Designing a nanobody against TolA

The surface of TolA that this nanobody covers consists of a beta strand and a neighboring helix. TolA is an inner membrane protein involved in the integrity of the bacterial cell envelope.

Target sequence: MNRKVYLLAATLLIGCQGNDQQSQKQKQEFRVVNSWANDFINAVMGDFSDINEYAGRSCTIRVHQPKGSHKITGMRVVEGDTRLCIAATKAIQAASDKGVLPLTPGPVGEEFPLDINP

Starting nanobody: DVQLVESGGGSVQAGGSLRLSCAASGKTDKIFLMGWFRQAPGKEREGVAAGQTFSDITYYADSVKGRFTVSLDNAENTVYLQMNSLKPEDTALYYCAASHAVYILEIKPSDFDYWGQGTQVTVSS

Structure prediction before any mutation:
Amino acid sequence: MNRKVYLLAATLLIGCQGNDQQSQKQKQEFRVVNSWANDFINAVMGDFSDINEYAGRSCTIRVHQPKGSHKITGMRVVEGDTRLCIAATKAIQAASDKGVLPLTPGPVGEEFPLDINP
Amino acid sequence: DVQLVESGGGSVQAGGSLRLSCAASGKTDKIFLMGWFRQAPGKEREGVAAGQTFSDITYYADSVKGRFTVSLDNAENTVYLQMNSLKPEDTALYYCAASHAVYILEIKPSDFDYWGQGTQVTVSS
């Protein structure tokens, strides 16, 4: 039994089985994550009435939200416009305090980026 | 880069007061938390107090609540620690720290990105 045969068989079995099941799982996870992302942004926008003041600016915030919680436990600014980032963190905190943030789905870790581009 | 310079450390008798200052310089526009840690010889560095640079939200370790007050002067990029009713167990090297984090649950070293060199506080019986 040679490494050449072993690697080929392992690659084909893992690849075919993994790719087919992984592809369907990835498609389902993509839909779940996109639906969740839309719900999250909508909840944050409910407390972000002045967002138009920041048109053309961007902010990336890394958020920590434990599984099973409607509330965040941490936020870090990664990059972006300082004024927008402060306004965005206030809106996220307000949504968290109201308990209106959606639960994070299984495919999403407890720490995730949020990109804000008004 | 952010640079932090502490001052105000020294020696005082128990029951006394000290005020620490820490000035931040450099790229401070994304510093959203500033605060204080301390480390006594042979012990782990522990959080003391911190505050948001853009609001009045502050955080305190249970051991210092009611005795210590953190405050920030955002115009000067400076954080202060007013330490009242000092006890010998407050003796430690006090570090200023700053962070890109905006919100935390408790004051942990892993949440802070920049550190000062420390200023010694000694409280004698």

Residues are numbered sequentially along each chain, without an antibody numbering scheme. All structures and binding effects described here are computed, and none has been measured.

The target strand runs from Thr73 to Val77, and the helix presents Thr82, Cys85, Ile86, Thr89, Lys90 and Gln93. The binder's CDR3 loop lies along the strand, while CDR1 and CDR2 reach the helix. Each design is built on the best design so far and compared with it, and mutations are carried forward only where stated.

For S99W with V102Y in the binder's CDR3, the predicted verdict is worsened binding. Ser99 only grazes target Arg76, while Val102 shares a backbone hydrogen bond with target Met75 and rests against Met75 and Thr89. The variant has no reliable modelled placement. Either aromatic ring could crowd the interface, but the pair cannot tell us which.

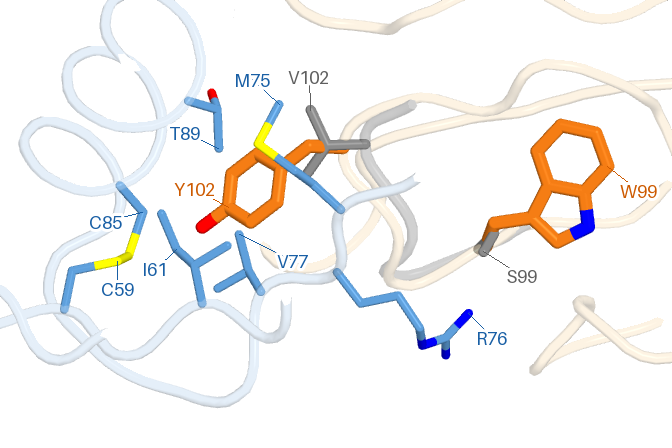
V102Y and S99W overlaid on the earlier complex near target Met75, Arg76 and Thr89, with old side chains gray, new ones orange and target residues blue. Dashes in these pictures mark polar contacts in a single prediction; the description keeps to bonds found in a majority of the models.

The D111S variant shows poorer predicted binding. Asp111 in CDR3 makes a backbone hydrogen bond to target Arg76, and with serine the complex becomes uncertain. Serine keeps the backbone atoms, so the aspartate may help by shaping the loop or by placing negative charge near the arginine.

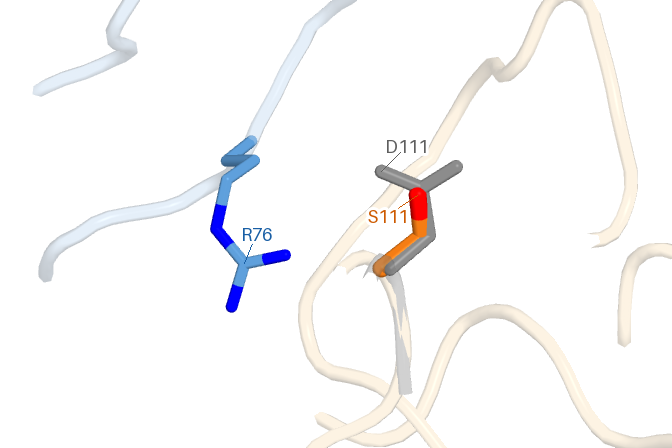
D111S beside target Arg76.

D29N with I104S is predicted to weaken binding. Asp29 in CDR1 hydrogen-bonds to target Thr82, and Ile104 in CDR3 just brushes target Thr73. The pair removes both a charge and a hydrophobic side chain, and with no dependable structure for the variant we cannot separate their effects.

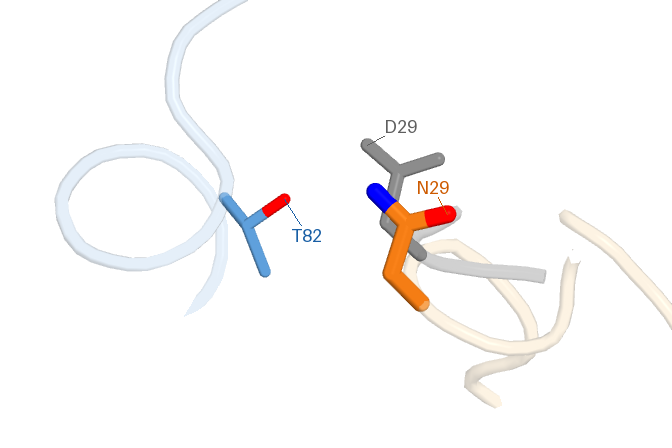
D29N beside target Thr82.

With F54Q in the binder's CDR2, the computed verdict is roughly steady binding. Phe54 lies against Ile86 and Lys90 of the target helix. Glutamine keeps only the Ile86 contact, and binder Val102 loses touch with target Thr89. A ring is evidently not essential here, although the contacts do not explain why these losses cost so little.

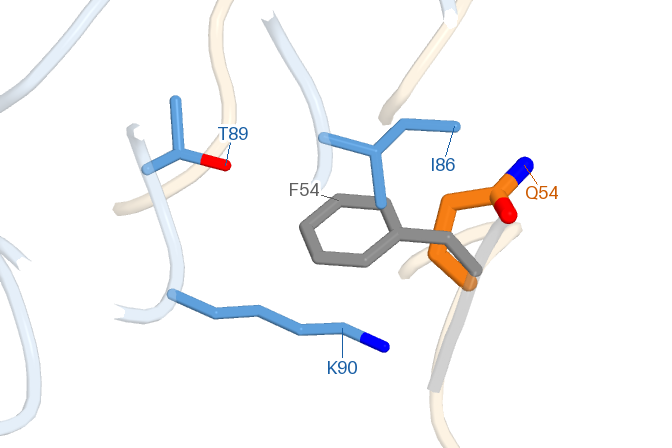
F54Q with target Ile86, Thr89 and Lys90.

The S99L variant shows poorer binding in the prediction. Serine at this CDR3 position hardly meets target Arg76, yet leucine alone leaves the binder without a convincing placement. We can infer that space is tight, or that the loop needs a small polar residue to hold its shape.

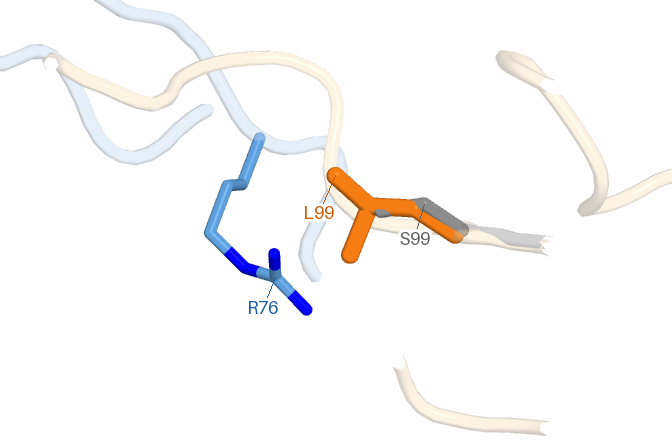
S99L overlaid on the earlier complex beside target Arg76.

I104Q has essentially no effect on predicted binding. Isoleucine skims target Thr73, and glutamine skims Thr73, Gly74 and Met75. Neither settles against the strand, which probably explains why a polar side chain can replace a hydrophobic one at this point in CDR3.

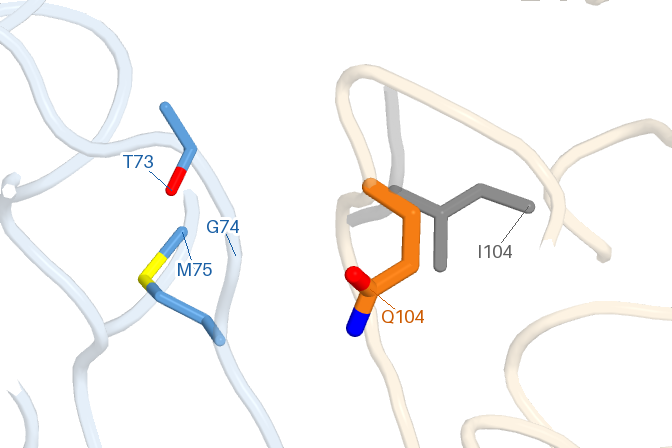
I104Q along target Thr73, Gly74 and Met75.

For Y103I with D113S, both in CDR3, the modelled verdict is worsened binding. Tyr103 spreads across target Ile72, Thr73, Gly74, Met75 and Gln93 and shares a backbone hydrogen bond with Met75. Asp113 forms a salt bridge with target Arg76. No trustworthy complex emerges, and losing either the broad ring or the charge could be responsible.

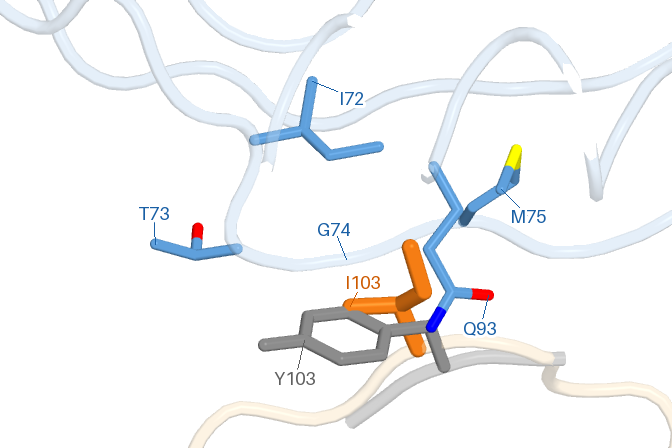
Y103I with target Ile72, Thr73, Gly74, Met75 and Gln93.

The variant carrying F54G and V102I shows poorer predicted binding. Glycine removes the CDR2 side chain that covers target Ile86 and Lys90, while isoleucine adds a carbon next to target Met75 and Thr89. The binder's position becomes uncertain, and this design alone cannot assign the cause.

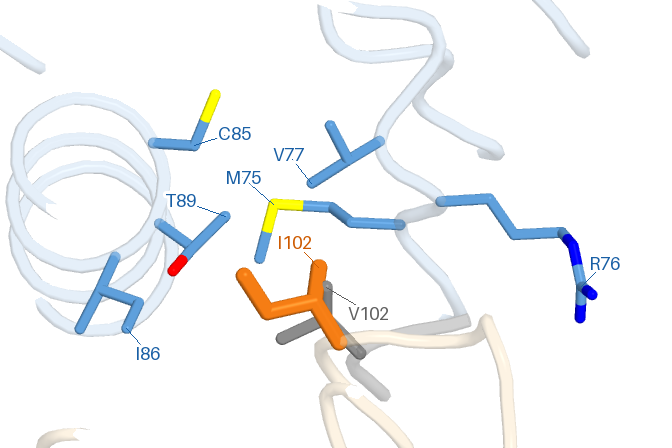
V102I among target Met75, Val77, Ile86 and Thr89.

F54M is expected to weaken binding. Methionine offers a flexible hydrophobic chain in place of the ring on target Ile86 and Lys90, but yields no well-defined complex. Since glutamine is tolerated here, neither flexibility nor the missing ring is a sufficient explanation, and the contacts leave the matter open.

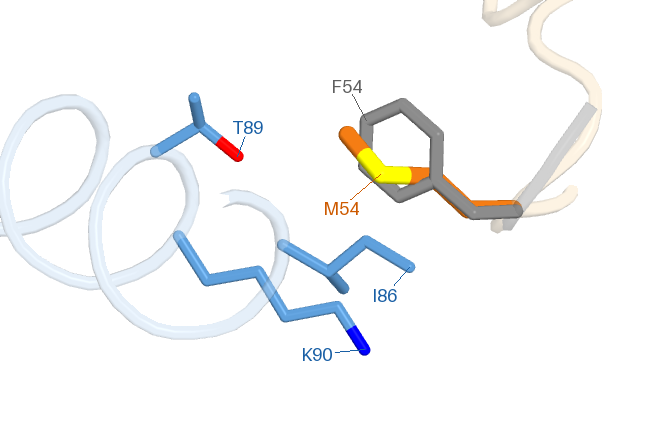
F54M with target Ile86, Thr89 and Lys90.

With V102I alone in the binder, the predicted verdict is greatly improved binding. Isoleucine keeps the backbone bond to target Met75 and the contacts with Met75 and Thr89, and it also reaches Val77 and Ile86. Its extra carbon appears to fill a hydrophobic hollow between strand and helix. Binder Phe32 gains contact with target Thr82, while binder Asp29 loses its bond to Thr82 and binder Ala101 leaves target Arg76.

This becomes the best design so far. It also points to glycine at binder position 54 as the liability in the earlier pair.

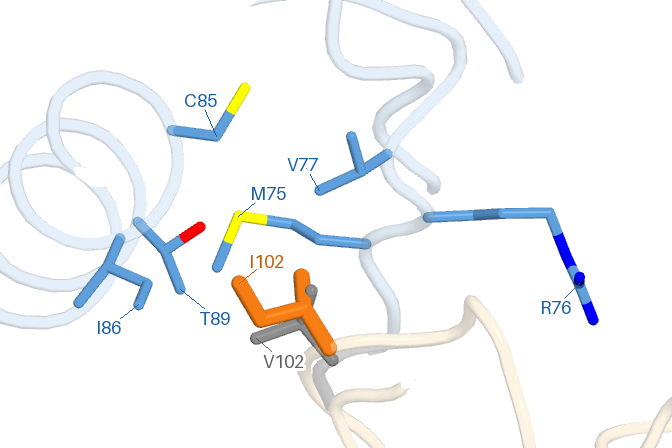
V102I with target Met75, Val77, Cys85, Ile86 and Thr89.

The variant with H100R and I102V shows much poorer computed binding, with no credible placement. His100 in CDR3 shares a backbone hydrogen bond with target Val77, and arginine would put a positive charge near target Arg76. Returning to valine already gives up a large gain, so the arginine's own effect is unknown.

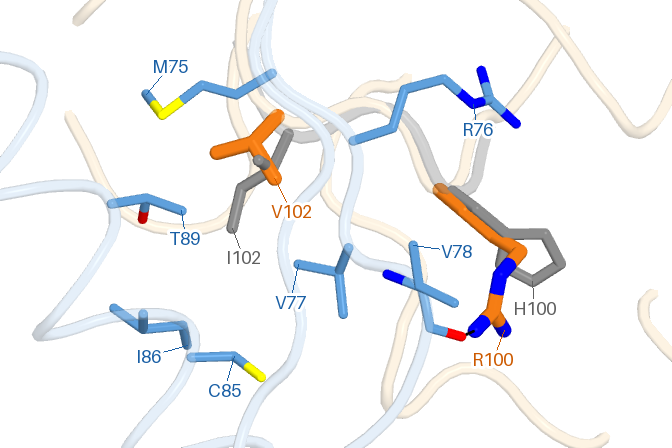
I102V and H100R near target Met75, Arg76, Val77 and Ile86.

I57L with L105A improves predicted binding. In CDR2, Ile57 has no lasting target contact, and leucine only grazes Gln93. In CDR3, alanine keeps the contact that Leu105 makes with target Thr73 and adds a backbone hydrogen bond to it, although binder His100 loses its bond to target Val77. A smaller side chain may let the backbone approach the strand, but neither mutation is tested alone. Both are carried forward in the new best design so far.

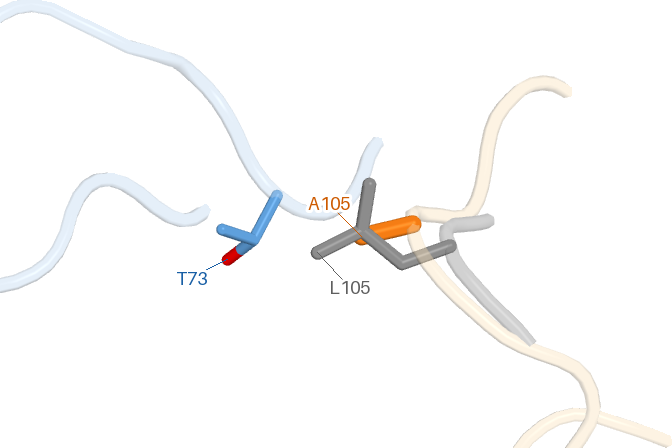
L105A beside target Thr73.

For I104L in the binder, the modelled verdict is nearly steady binding. Both isomers touch target Thr73 and Gly74 only lightly. As with glutamine, this suggests that the side chain here contributes little to the interface.

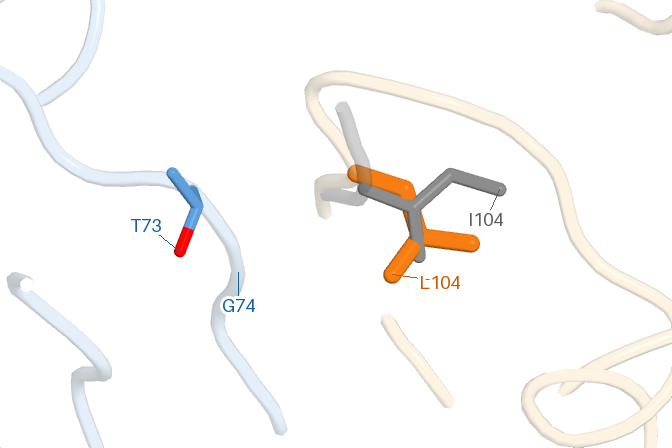
I104L beside target Thr73 and Gly74.

The variant with F32L and S99R shows much poorer predicted binding. Phe32 in CDR1 spans target Val77, Thr82 and Ile86, and leucine offers less surface to cover them. Arginine at binder position 99 brings bulk and positive charge toward target Arg76. The complex is no longer well defined, and either change could contribute.

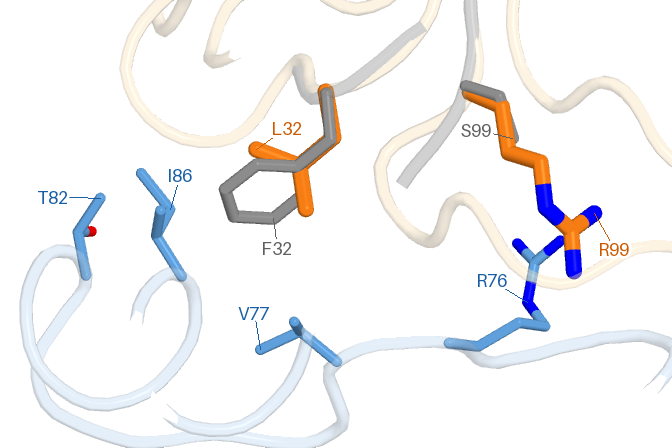
F32L and S99R overlaid on the earlier complex with target Arg76, Val77, Thr82 and Ile86.

Q52Y with F54W, both in CDR2, sharply weakens computed binding. Beforehand, Gln52 hydrogen-bonds to target Gln93, and Phe54 covers target Ile86 and Lys90. The variant docks differently: Tyr52 brushes target Phe30, while Trp54 lies against target Val33, Val108, Phe112 and Pro113 and shares a backbone bond with Gly109. The enlarged side chains may not fit together at the original site, and the new contacts do not compensate.

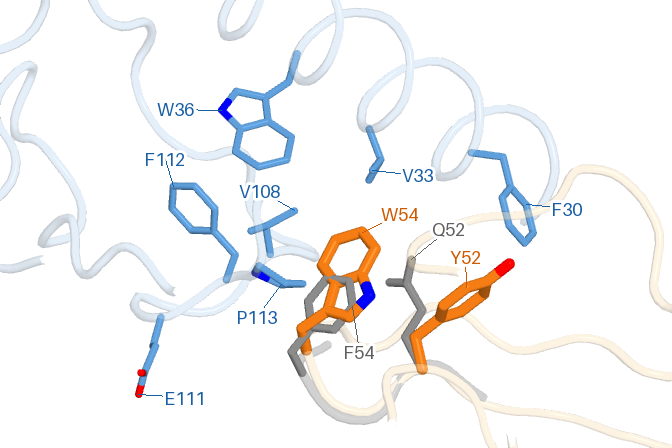
F54W and Q52Y near target Phe30, Val33, Val108, Phe112 and Pro113, with the old binder overlaid on the variant's placement.

For F32H with D113N in the binder, the predicted verdict is greatly worsened binding. Histidine puts a more polar ring where Phe32 meets target Val77, Thr82 and Ile86, and asparagine lacks the charge for the salt bridge to target Arg76. The variant has no secure placement, and either loss is a plausible cause.

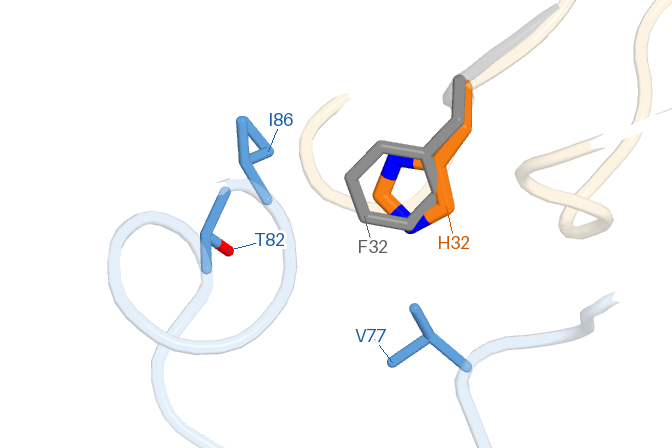
F32H overlaid on the earlier complex with target Val77, Thr82 and Ile86.

The variant with F32Y and Y103L shows much poorer modelled binding. Tyr32 keeps target Val77 and Ile86 but loses Thr82, which gains a backbone hydrogen bond with binder Asp29. Leu103 keeps target Ile72, Gly74 and Met75, including the backbone bond, but no longer reaches Thr73 or Gln93. Both positions cover less of the target, so they may share the penalty.

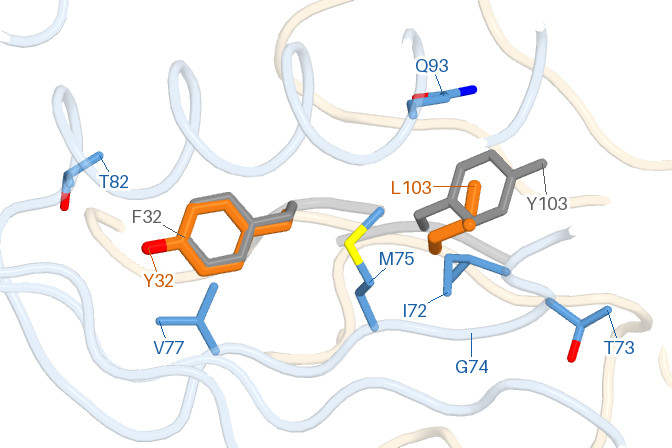
Y103L and F32Y with target Ile72, Thr73, Met75, Val77, Thr82 and Gln93.

F54Y with H100Q improves predicted binding. Tyrosine in CDR2 covers target Ile86 and Lys90 as phenylalanine does. In CDR3, His100 lightly touches target Arg76 and Val77, and glutamine only Arg76. Binder Lys30 loses its hydrogen bond to the backbone of target Gly80, and binder Phe32 loses contact with target Ile86. These contacts do not explain the gain, and neither mutation can be credited separately. Both are kept.

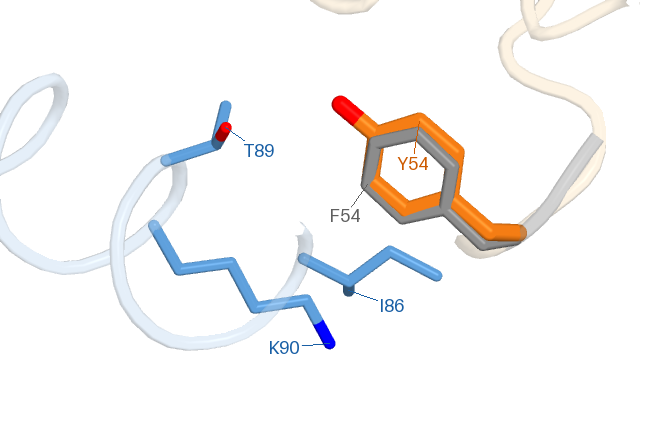
F54Y with target Ile86, Thr89 and Lys90.

This design is the best overall. It carries F54Y, I57L, H100Q, V102I and L105A, has a confidently modelled interface, and is predicted to bind far better than the starting nanobody.

Final nanobody: DVQLVESGGGSVQAGGSLRLSCAASGKTDKIFLMGWFRQAPGKEREGVAAGQTYSDLTYYADSVKGRFTVSLDNAENTVYLQMNSLKPEDTALYYCAASQAIYIAEIKPSDFDYWGQGTQVTVSS

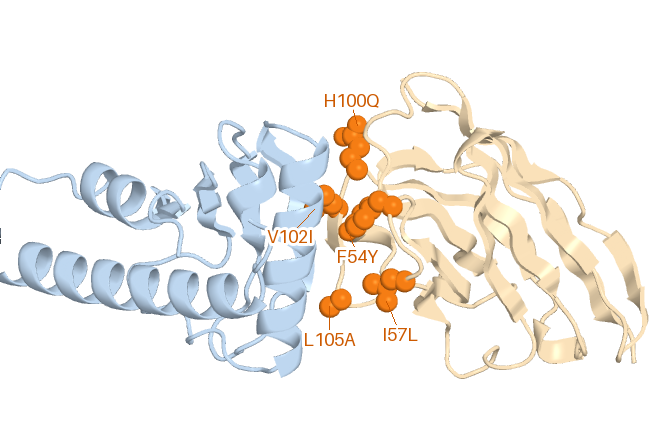
The whole final complex, with TolA pale blue, the binder pale orange and side chains that differ from the start as orange spheres.

For this surface of TolA, the predictions favor a CDR3 whose backbone pairs with the target strand, through binder positions 102 and 103 at Met75 and position 105 at Thr73. The clearest preference is for isoleucine at 102, which in the final complex fits among target Met75, Val77, Cys85, Ile86 and Thr89. Beside target Arg76, they favor keeping binder Asp111 and a small residue at 99. Binder Tyr103, Asp113 and Phe32 also look worth keeping, and alanine looks suitable at 105, though all of these are tested only in paired mutations.

At binder position 54, the predictions favor tyrosine or phenylalanine over target Ile86 and Lys90, with glutamine tolerated, while position 104 accepts glutamine or leucine. They argue against methionine or glycine at 54, bulk at 99 and serine at 111, and, less firmly, against large aromatics at 52 and 54 together, tyrosine at 102 and added positive charge near target Arg76.